Side-chain changes in a minibinder against a family 28 glycosyl transferase

The starting design is a 64-residue minibinder that lays its first two strands and nearby loops against a largely helical surface. Its target is a glycosyl transferase family 28 C-terminal domain-containing protein from Bacillota. All structures and outcomes here are computed, and none has been confirmed by experiment.

Target sequence: MIFITVGSQKFQFNRLLKAVDELVANGEITDEVFAQSGVCEYVPVHYEYKPFLNRDEFKSMMDKAFIVITHGGTGAIIGAIKYGKKVIAVPRLKKYGEHVDDHQLQLISEFTKGNFISSCENLSELGKCLKELDEKEFTVYHSNTEKYLVSISKYINKELIFEKENSEDI

Starting binder: RIEISPNTTAFEIPLSPNTSIVFLWPEGKEEADRYVVRNGILYDADGNVIFRVERVGDYREFLR

Structure prediction before any mutation:
Amino acid sequence: MIFITVGSQKFQFNRLLKAVDELVANGEITDEVFAQSGVCEYVPVHYEYKPFLNRDEFKSMMDKAFIVITHGGTGAIIGAIKYGKKVIAVPRLKKYGEHVDDHQLQLISEFTKGNFISSCENLSELGKCLKELDEKEFTVYHSNTEKYLVSISKYINKELIFEKENSEDI
Amino acid sequence: RIEISPNTTAFEIPLSPNTSIVFLWPEGKEEADRYVVRNGILYDADGNVIFRVERVGDYREFLR
Repeated sequence: MIFITVGSQKFQFNRLLKAVDELVANGEITDEVFAQSGVCEYVPVHYEYKPFLNRDEFKSMMDKAFIVITHGGTGAIIGAIKYGKKVIAVPRLKKYGEHVDDHQLQLISEFTKGNFISSCENLSELGKCLKELDEKEFTVYHSNTEKYLVSISKYINKELIFEKENSEDI
Repeated sequence: RIEISPNTTAFEIPLSPNTSIVFLWPEGKEEADRYVVRNGILYDADGNVIFRVERVGDYREFLR
């Protein structure tokens, strides 16, 4: 299954939903497709969708997916990588009224540089991006992140307490 | 002050040998909080210094 999520942001992202609908219609996508469509006004013709998913529904779609097509939201990207999904991220762009600025370009670039995801800025290339995705191997996300987070937090809070108590250098 | 819940995911993206991006993501949130670690110094999203980590190797002691 291919899972599409636009997130729950208040801006339209009809470009993504329409581009996928065209690929299903043309036979370039033959897999089952499901979309979290958010506030998007475009209504998919060739695949099933729901505007918003609760936590259990989102987990269920993520578990069924082997490919996730998403926007440049860090929650959607990290969530998909955490469960070992292949990801195509499509940036929301100001010029299409999809966000207040182009900040998602930088975020997607950061994940792409780490070899965690593929990006697709030009949606006319989405079919090519999907075809190339099958042949790519990505950096594997390790499951010990929660222990890693506790370790970083403990270290950060220790430095704050130490600097506050040891003020003689200032 | 960085407050961290038990359900927060830390996600590190290495940019270079001495610089990484670190996302702190409370599970279920739309966005993660973005930080930069450079030469053992933690920076916020605006580039302000949050902490100075005295030794570069200190983060690696937590990777087990």

Binder Phe11, Ile13, Phe23 and Trp25 cover a hydrophobic patch built around target Ile78, Phe111 and Phe116. The binder loop from Glu30 to Ala32 hydrogen-bonds to target Ser8, Thr74 and Gly75, and binder Arg34 forms a salt bridge with target Glu110. Binder Ile4, Thr8, Ala10 and Glu12 meet the target helix that carries Tyr148 and Leu149. Each variant is made from the best design so far, called the reference, and is compared with it.

1. With p.Ile4Leu + p.Asp58Trp, the modelled interaction gets much weaker. In the reference, binder Ile4 rests on target Leu149, while binder Asp58 sits in a loop with no consistent partner. The variant cannot be placed reliably, so the contacts do not show whether the reshaped aliphatic side chain or the bulky new indole is responsible.

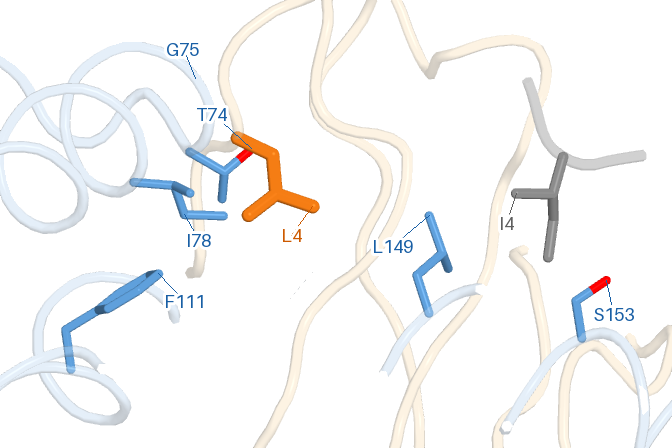
Binder p.Ile4Leu, overlaid on the reference pose, with target Leu149 and Ser153; the old side chain is gray, the new one orange and target residues blue. Each close-up shows one of several predicted models, with close polar atoms joined by dashes; the description keeps to bonds found in a majority of the models.

2. The pair p.Glu12Tyr + p.Arg34Gln weakens the modelled interaction. Binder Glu12 normally hydrogen-bonds to target Tyr148, and binder Arg34 pairs with target Glu110. Neutral glutamine cannot keep that salt bridge, and tyrosine is a poor mimic of a carboxylate. Either loss could matter, but the variant's pose is too uncertain to tell.

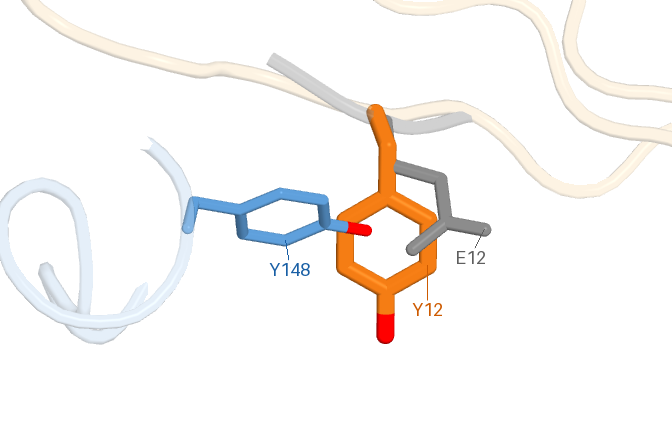
Binder p.Glu12Tyr beside target Tyr148.

3. The modelled interaction gets stronger with p.Ala10Val + p.Val22Leu. On the binder's first strand, Val10 keeps alanine's contacts with target Thr145 and Tyr148, reaches Leu149, and adds backbone hydrogen bonds to target Tyr141 and Thr145. On the second strand, Leu22 reaches target Tyr148, where valine had no regular contact. Both larger side chains plausibly fill space against the same helix, though their effects cannot be separated. This variant becomes the reference.

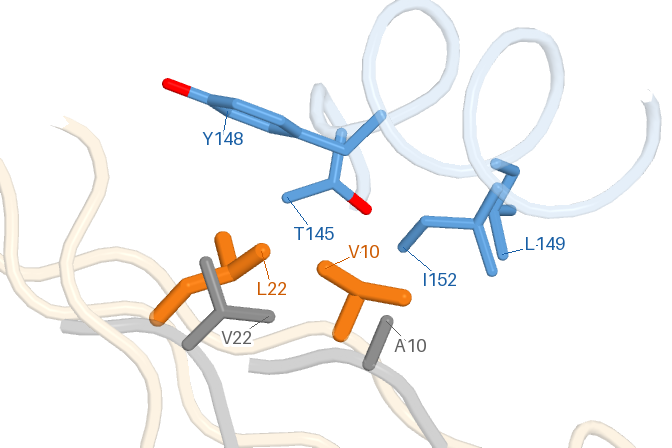
Binder p.Ala10Val + p.Val22Leu with target Thr145, Tyr148, Leu149 and Ile152.

4. Introducing p.Phe11Tyr + p.Val56Lys makes the modelled interaction far weaker. Binder Phe11 sits among target Ile78, Ile81, Phe111, Phe116 and Tyr141, whereas binder Val56 has no lasting contact. No dependable pose emerges for the variant. Burying a hydroxyl in that greasy pocket is a likely cost, although the lysine may also disturb the binder's fifth strand.

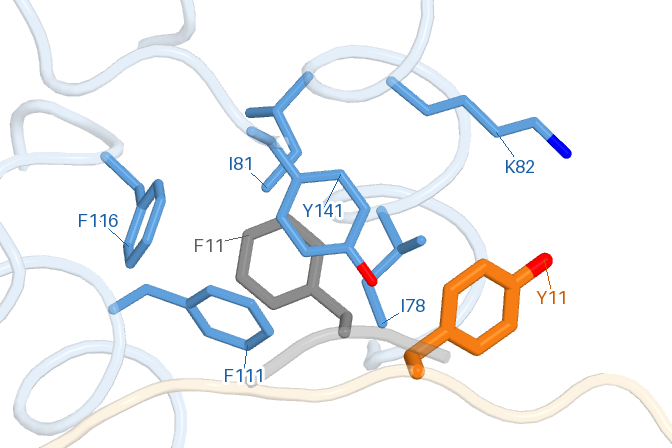
Binder p.Phe11Tyr among target Ile78, Ile81, Phe111, Phe116 and Tyr141.

5. For p.Ile4Ser + p.Glu54Val, the modelled interaction is much weaker. In the current reference, binder Ile4 lies against target Leu149, Ile152 and Ile156, and binder Glu54 only grazes target Ser151. A small, polar serine would leave that aliphatic surface uncovered. This is an inference, since the changes come together and the variant's placement is unresolved.

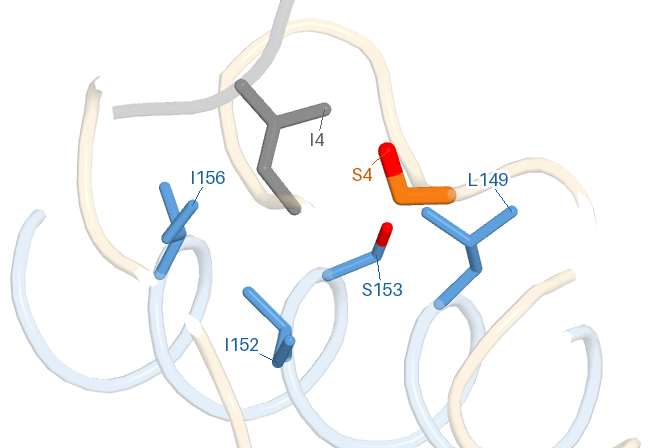
Binder p.Ile4Ser, overlaid on the reference pose, near target Leu149, Ile152 and Ile156.

6. On its own, p.Phe51Ala leaves the modelled interaction about as strong as before. Binder Phe51 touches target Ile152 and Tyr155, and alanine keeps only Tyr155. Other contacts reshuffle: binder Ile4, Leu24 and Ile50 lose some packing, while binder Thr9, Glu31 and Leu42 gain some, Leu42 against target Ile152. The ring appears dispensable here, but the change is not kept.

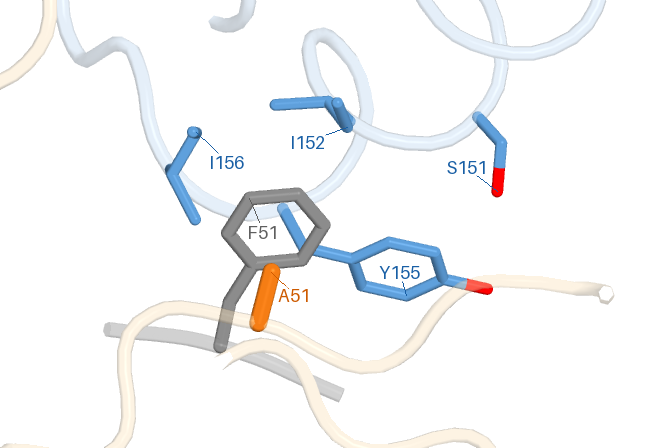
Binder p.Phe51Ala with target Ser151, Ile152, Tyr155 and Ile156.

7. The modelled interaction weakens with p.Ile50Val + p.Phe62Leu. Shortening binder Ile50 removes its contact with target Tyr155. Binder residue 62, which as phenylalanine lies against target Ser151, now makes a backbone hydrogen bond there and leans on Tyr155. The whole pose also shifts, so the loss cannot be assigned to either smaller side chain.

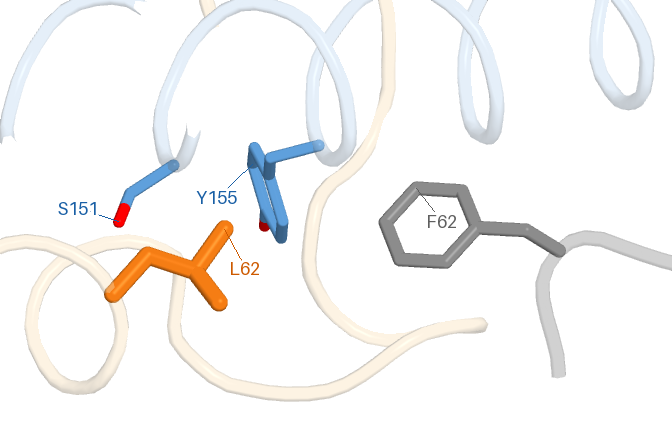
Binder p.Phe62Leu near target Ser151 and Tyr155, with the old binder overlaid on the new pose.

8. Combining p.Phe23Lys + p.Val53Tyr weakens the modelled interaction sharply. Binder Phe23 covers target Thr74, Ile78, Leu107 and Phe111, while binder Val53 just brushes target Ser151. The variant has no trustworthy pose. A charged amine in place of the ring on this mostly nonpolar patch seems the likelier cause, though the tyrosine is not cleared.

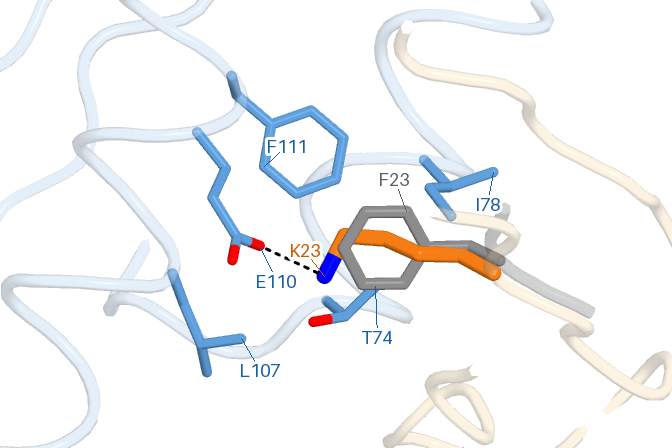
Binder p.Phe23Lys facing target Thr74, Ile78, Leu107 and Phe111.

9. The single change p.Leu24Phe gives a weaker modelled interaction. This second-strand binder residue touches target Ile152 in either form, but packing disappears elsewhere: binder Ile4, Glu12 and Ile50 lose it with target Ile156, Tyr148 and Tyr155, respectively. The larger, stiffer ring may act as a wedge that loosens the fit along the helix.

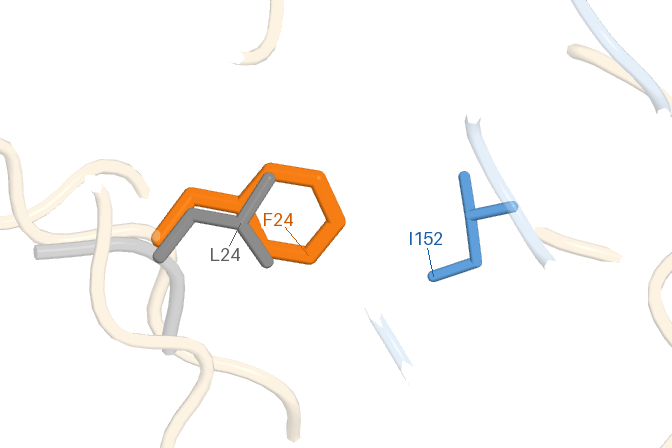
Binder p.Leu24Phe beside target Ile152.

10. With p.Arg1Tyr + p.Phe11Leu, the modelled interaction gets weaker. Binder residue 1 engages the target in neither form. Binder Leu11 stays in the pocket but no longer reaches target Ile81. Binder Ile4 and Leu24 also lose packing, and binder Glu31 loses a hydrogen bond to target Gln9. Leucine probably has suitable chemistry for the pocket but too little volume.

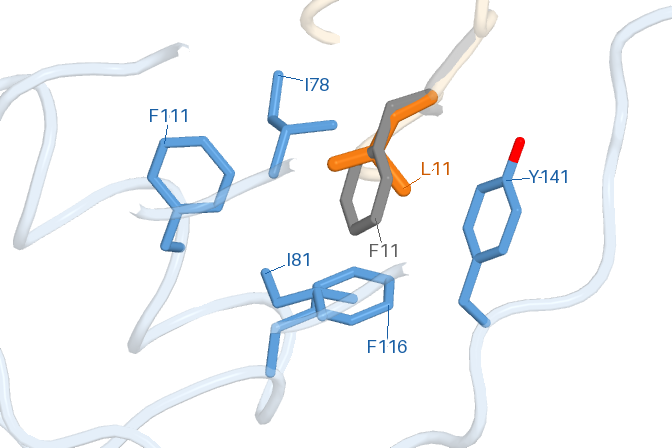
Binder p.Phe11Leu among target Ile78, Ile81, Phe111, Phe116 and Tyr141.

11. The variant p.Phe11Arg + p.Phe51Met has a far weaker modelled interaction. It cannot be positioned with confidence, leaving only the old contacts as a guide. Binder Phe51, against target Ile152 and Tyr155, has already tolerated alanine. Suspicion therefore falls on binder Arg11, which would bring a charge into the hydrophobic pocket around target Ile78 and Phe111.

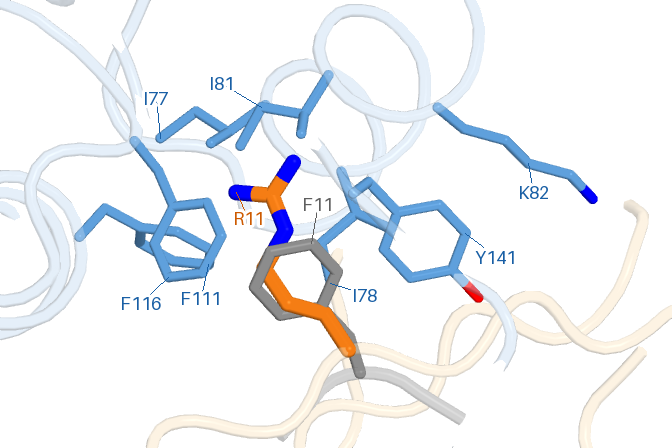
Binder p.Phe11Arg, overlaid on the reference pose, among target Ile78, Ile81, Phe111, Phe116 and Tyr141.

12. Taken alone, p.Ile4Leu makes little difference to the modelled interaction and is not kept. Binder Leu4 holds target Ile152 and Ile156 but lets go of Leu149, as does binder Val10. Salt bridges appear from binder Glu12 to target Lys147 and from binder Glu54 to target Lys154, perhaps compensating. This tolerance points toward p.Asp58Trp as the problem in variant 1, although the reference has changed since.

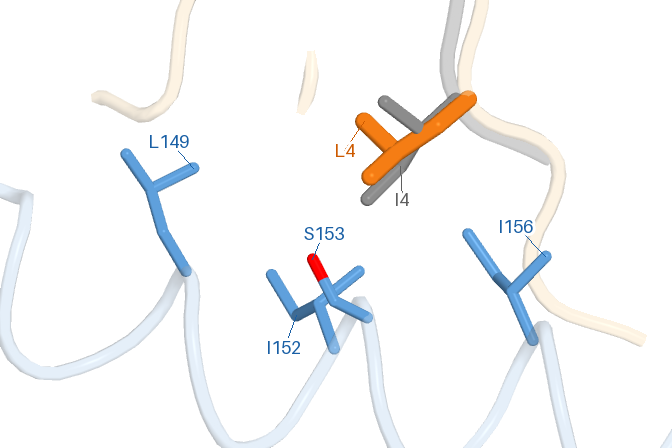
Binder p.Ile4Leu with target Leu149, Ile152, Ser153 and Ile156.

13. The adjacent changes p.Lys29Thr + p.Glu30Thr leave the modelled interaction much weaker. Binder Lys29 hardly meets target Gly75, but binder Glu30 hydrogen-bonds to the side chain and backbone of target Ser8 and pairs backbone to backbone with Gly75. Short, branched threonines may lack the reach or distort the loop, though there is no reliable pose to check.

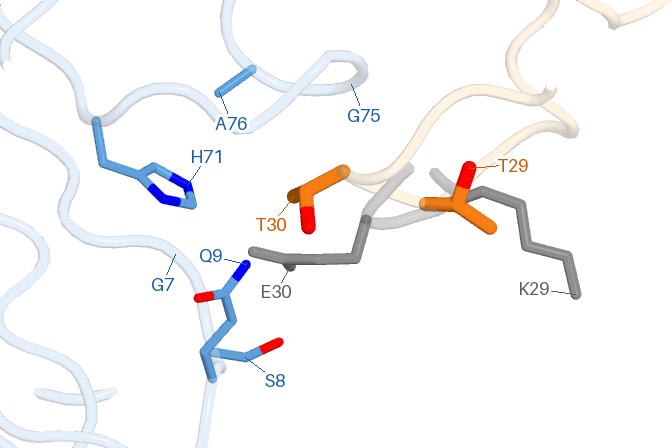
Binder p.Lys29Thr + p.Glu30Thr, overlaid on the reference pose, near target Ser8, Gln9 and Gly75.

14. Under p.Arg1His + p.Phe23Ser, the modelled interaction weakens greatly. Binder Arg1 has no stable target contact to lose, whereas serine could hardly replace binder Phe23 across target Thr74, Ile78, Leu107 and Phe111. The variant's placement is uncertain, but together with variant 8 it suggests that position 23 needs a large hydrophobic side chain.

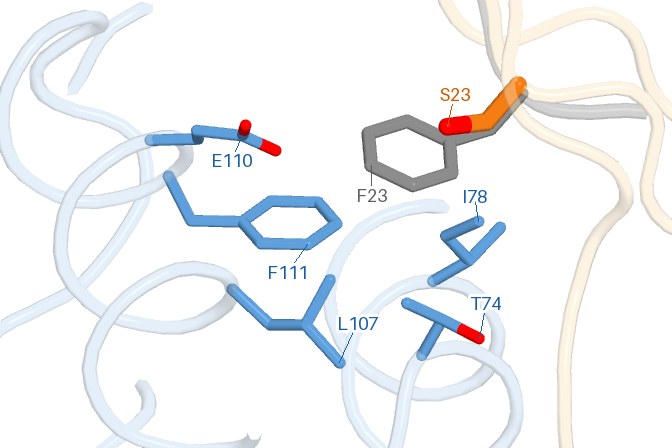
Binder p.Phe23Ser facing target Thr74, Ile78, Leu107 and Phe111.

15. By itself, p.Glu30Asn makes the modelled interaction much weaker. Binder Asn30 only skims target Ser8 and Gly75, and the glutamate's hydrogen bonds to both are gone. Binder Glu31 also loses its bond to target Gln9, and binder Ile21 its packing against target Glu110. Glutamate's length, its charge or both appear necessary to anchor this loop.

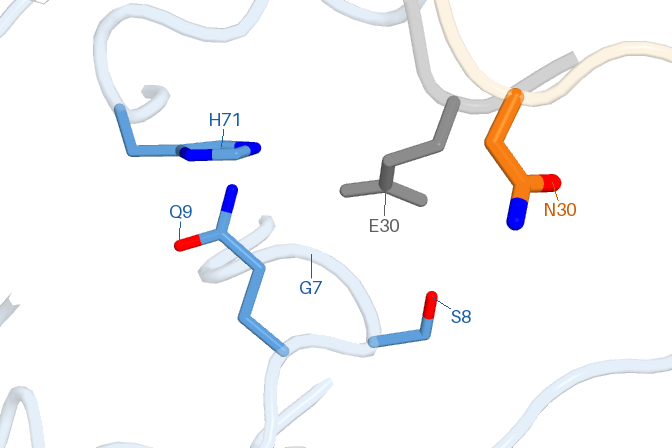
Binder p.Glu30Asn near target Gly7, Ser8, Gln9 and His71.

16. With p.Ile2Leu + p.Leu63Gln, the modelled interaction is weaker. Binder Ile2 rests on target Ile152, while leucine makes only glancing contact with Ile152 and Ile156. Binder Ile50 also comes away from target Tyr155. Binder residue 63 has no consistent partner in either form, so a poorer fit at position 2 is plausible, though the glutamine could act indirectly.

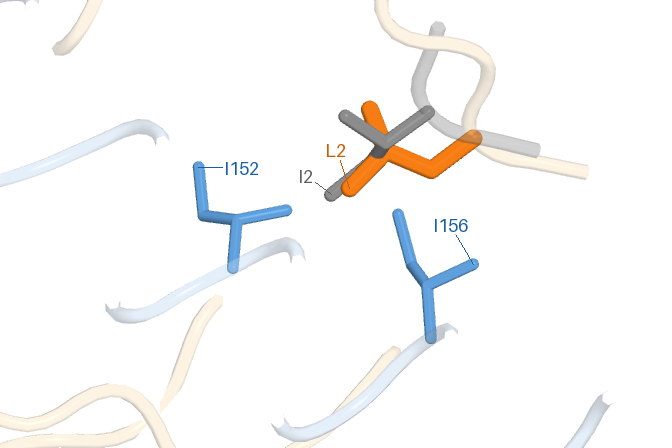
Binder p.Ile2Leu beside target Ile152 and Ile156.

17. The change p.Arg60Tyr makes the modelled interaction much stronger. Binder Arg60, on the sixth strand, has no settled contact, but Tyr60 forms a backbone hydrogen bond with target Tyr148. Its neighbours engage too: binder Asp58 gains a backbone hydrogen bond with target Asn144, and binder Tyr59 lies against target Lys147 and Tyr148. Some packing by binder Val10, Glu12 and Leu24 is lost. Tyrosine favors strands and may help seat this whole segment along the helix. The variant becomes the reference.

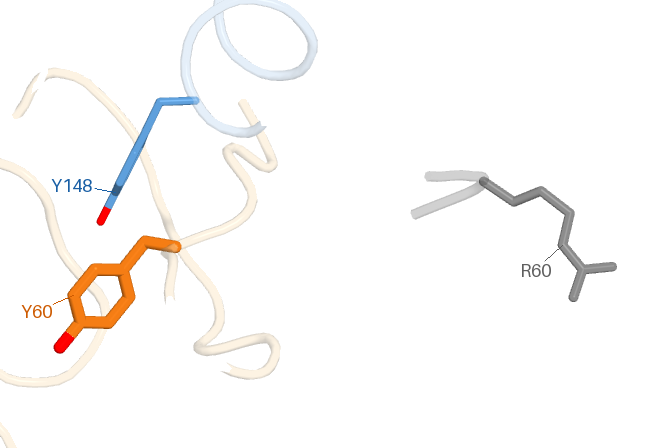
Binder p.Arg60Tyr beside target Tyr148, with the old binder overlaid on the new pose.

18. With p.Ile13Tyr, the modelled interaction becomes far weaker. Binder Ile13 fits against target Glu110, Phe111 and Phe116. Tyrosine adds hydrogen bonds to the backbone of target Glu110 and Gly114 but gives up Phe111. Farther off, binder Glu61 loses a salt bridge to target Lys154, and binder Phe62 a backbone hydrogen bond to target Tyr155. The new polar contacts apparently cannot repay the disturbed fit.

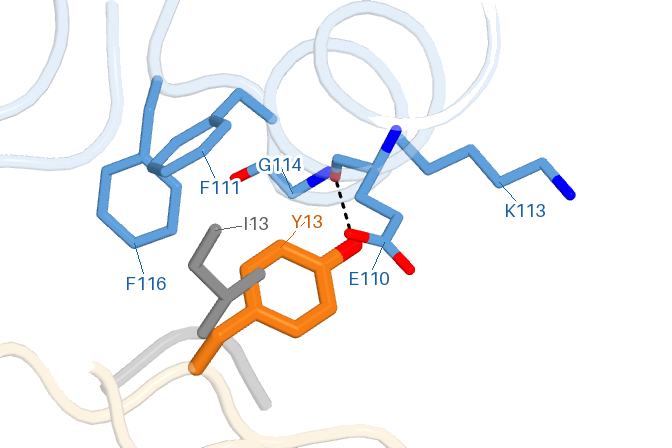
Binder p.Ile13Tyr with target Glu110, Phe111, Gly114 and Phe116.

19. The pair p.Arg38Lys + p.Phe51Ala strengthens the modelled interaction and is kept. Binder residue 38 has no regular target contact before or after, and binder residue 51 touches target Tyr155 either way. Elsewhere, binder Ile2 regains target Ile152, and binder Glu31 and the Ile50 backbone hydrogen-bond to target Gln9 and Tyr155. Binder Glu61 and Phe62 lose the same links as in variant 18. Local contacts do not explain the gain, and since p.Phe51Ala was neutral in an earlier reference, neither change can take sole credit.

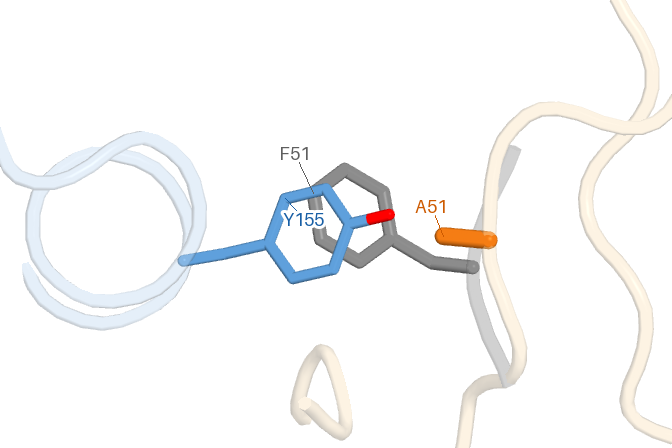
Binder p.Phe51Ala beside target Tyr155.

The best design overall is variant 19, which carries p.Ala10Val + p.Val22Leu + p.Arg38Lys + p.Phe51Ala + p.Arg60Tyr. Its modelled interaction is much stronger than that of the starting design, and its interface is predicted with confidence.

Final binder: RIEISPNTTVFEIPLSPNTSILFLWPEGKEEADRYVVKNGILYDADGNVIARVERVGDYYEFLR

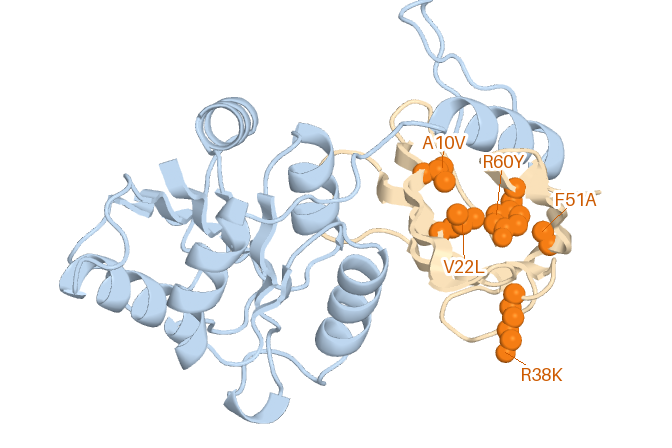
The whole final complex, with the target pale blue, the binder pale orange and side chains that differ from the start as orange spheres.

The predictions favor a binder that covers the target's Ile78, Phe111 and Phe116 patch with closely fitting hydrophobic side chains: phenylalanine at binder positions 11 and 23 and isoleucine at 13. Variants that put a charge, a hydroxyl or a smaller side chain there all fare worse, although only position 13 is tested alone. Beside the patch, the predictions favor glutamate at binder position 30, bonded to target Ser8 and Gly75, over shorter neutral residues. The salt bridge from binder Arg34 to target Glu110 also seems worth keeping, on thinner evidence.

Along the target helix from Thr145 to Ile156, the clearest predicted gain comes from tyrosine at binder position 60, with binder Val10 and Leu22 together adding packing around target Tyr148. Aliphatic residues suit binder positions 2, 4 and 24, and alanine is enough at 51. What to avoid is bulk or hydrogen bonding added at the expense of the existing fit: phenylalanine at binder position 24 and tyrosine at 13 both still touch the target, yet each costs contacts elsewhere and weakens the modelled interaction.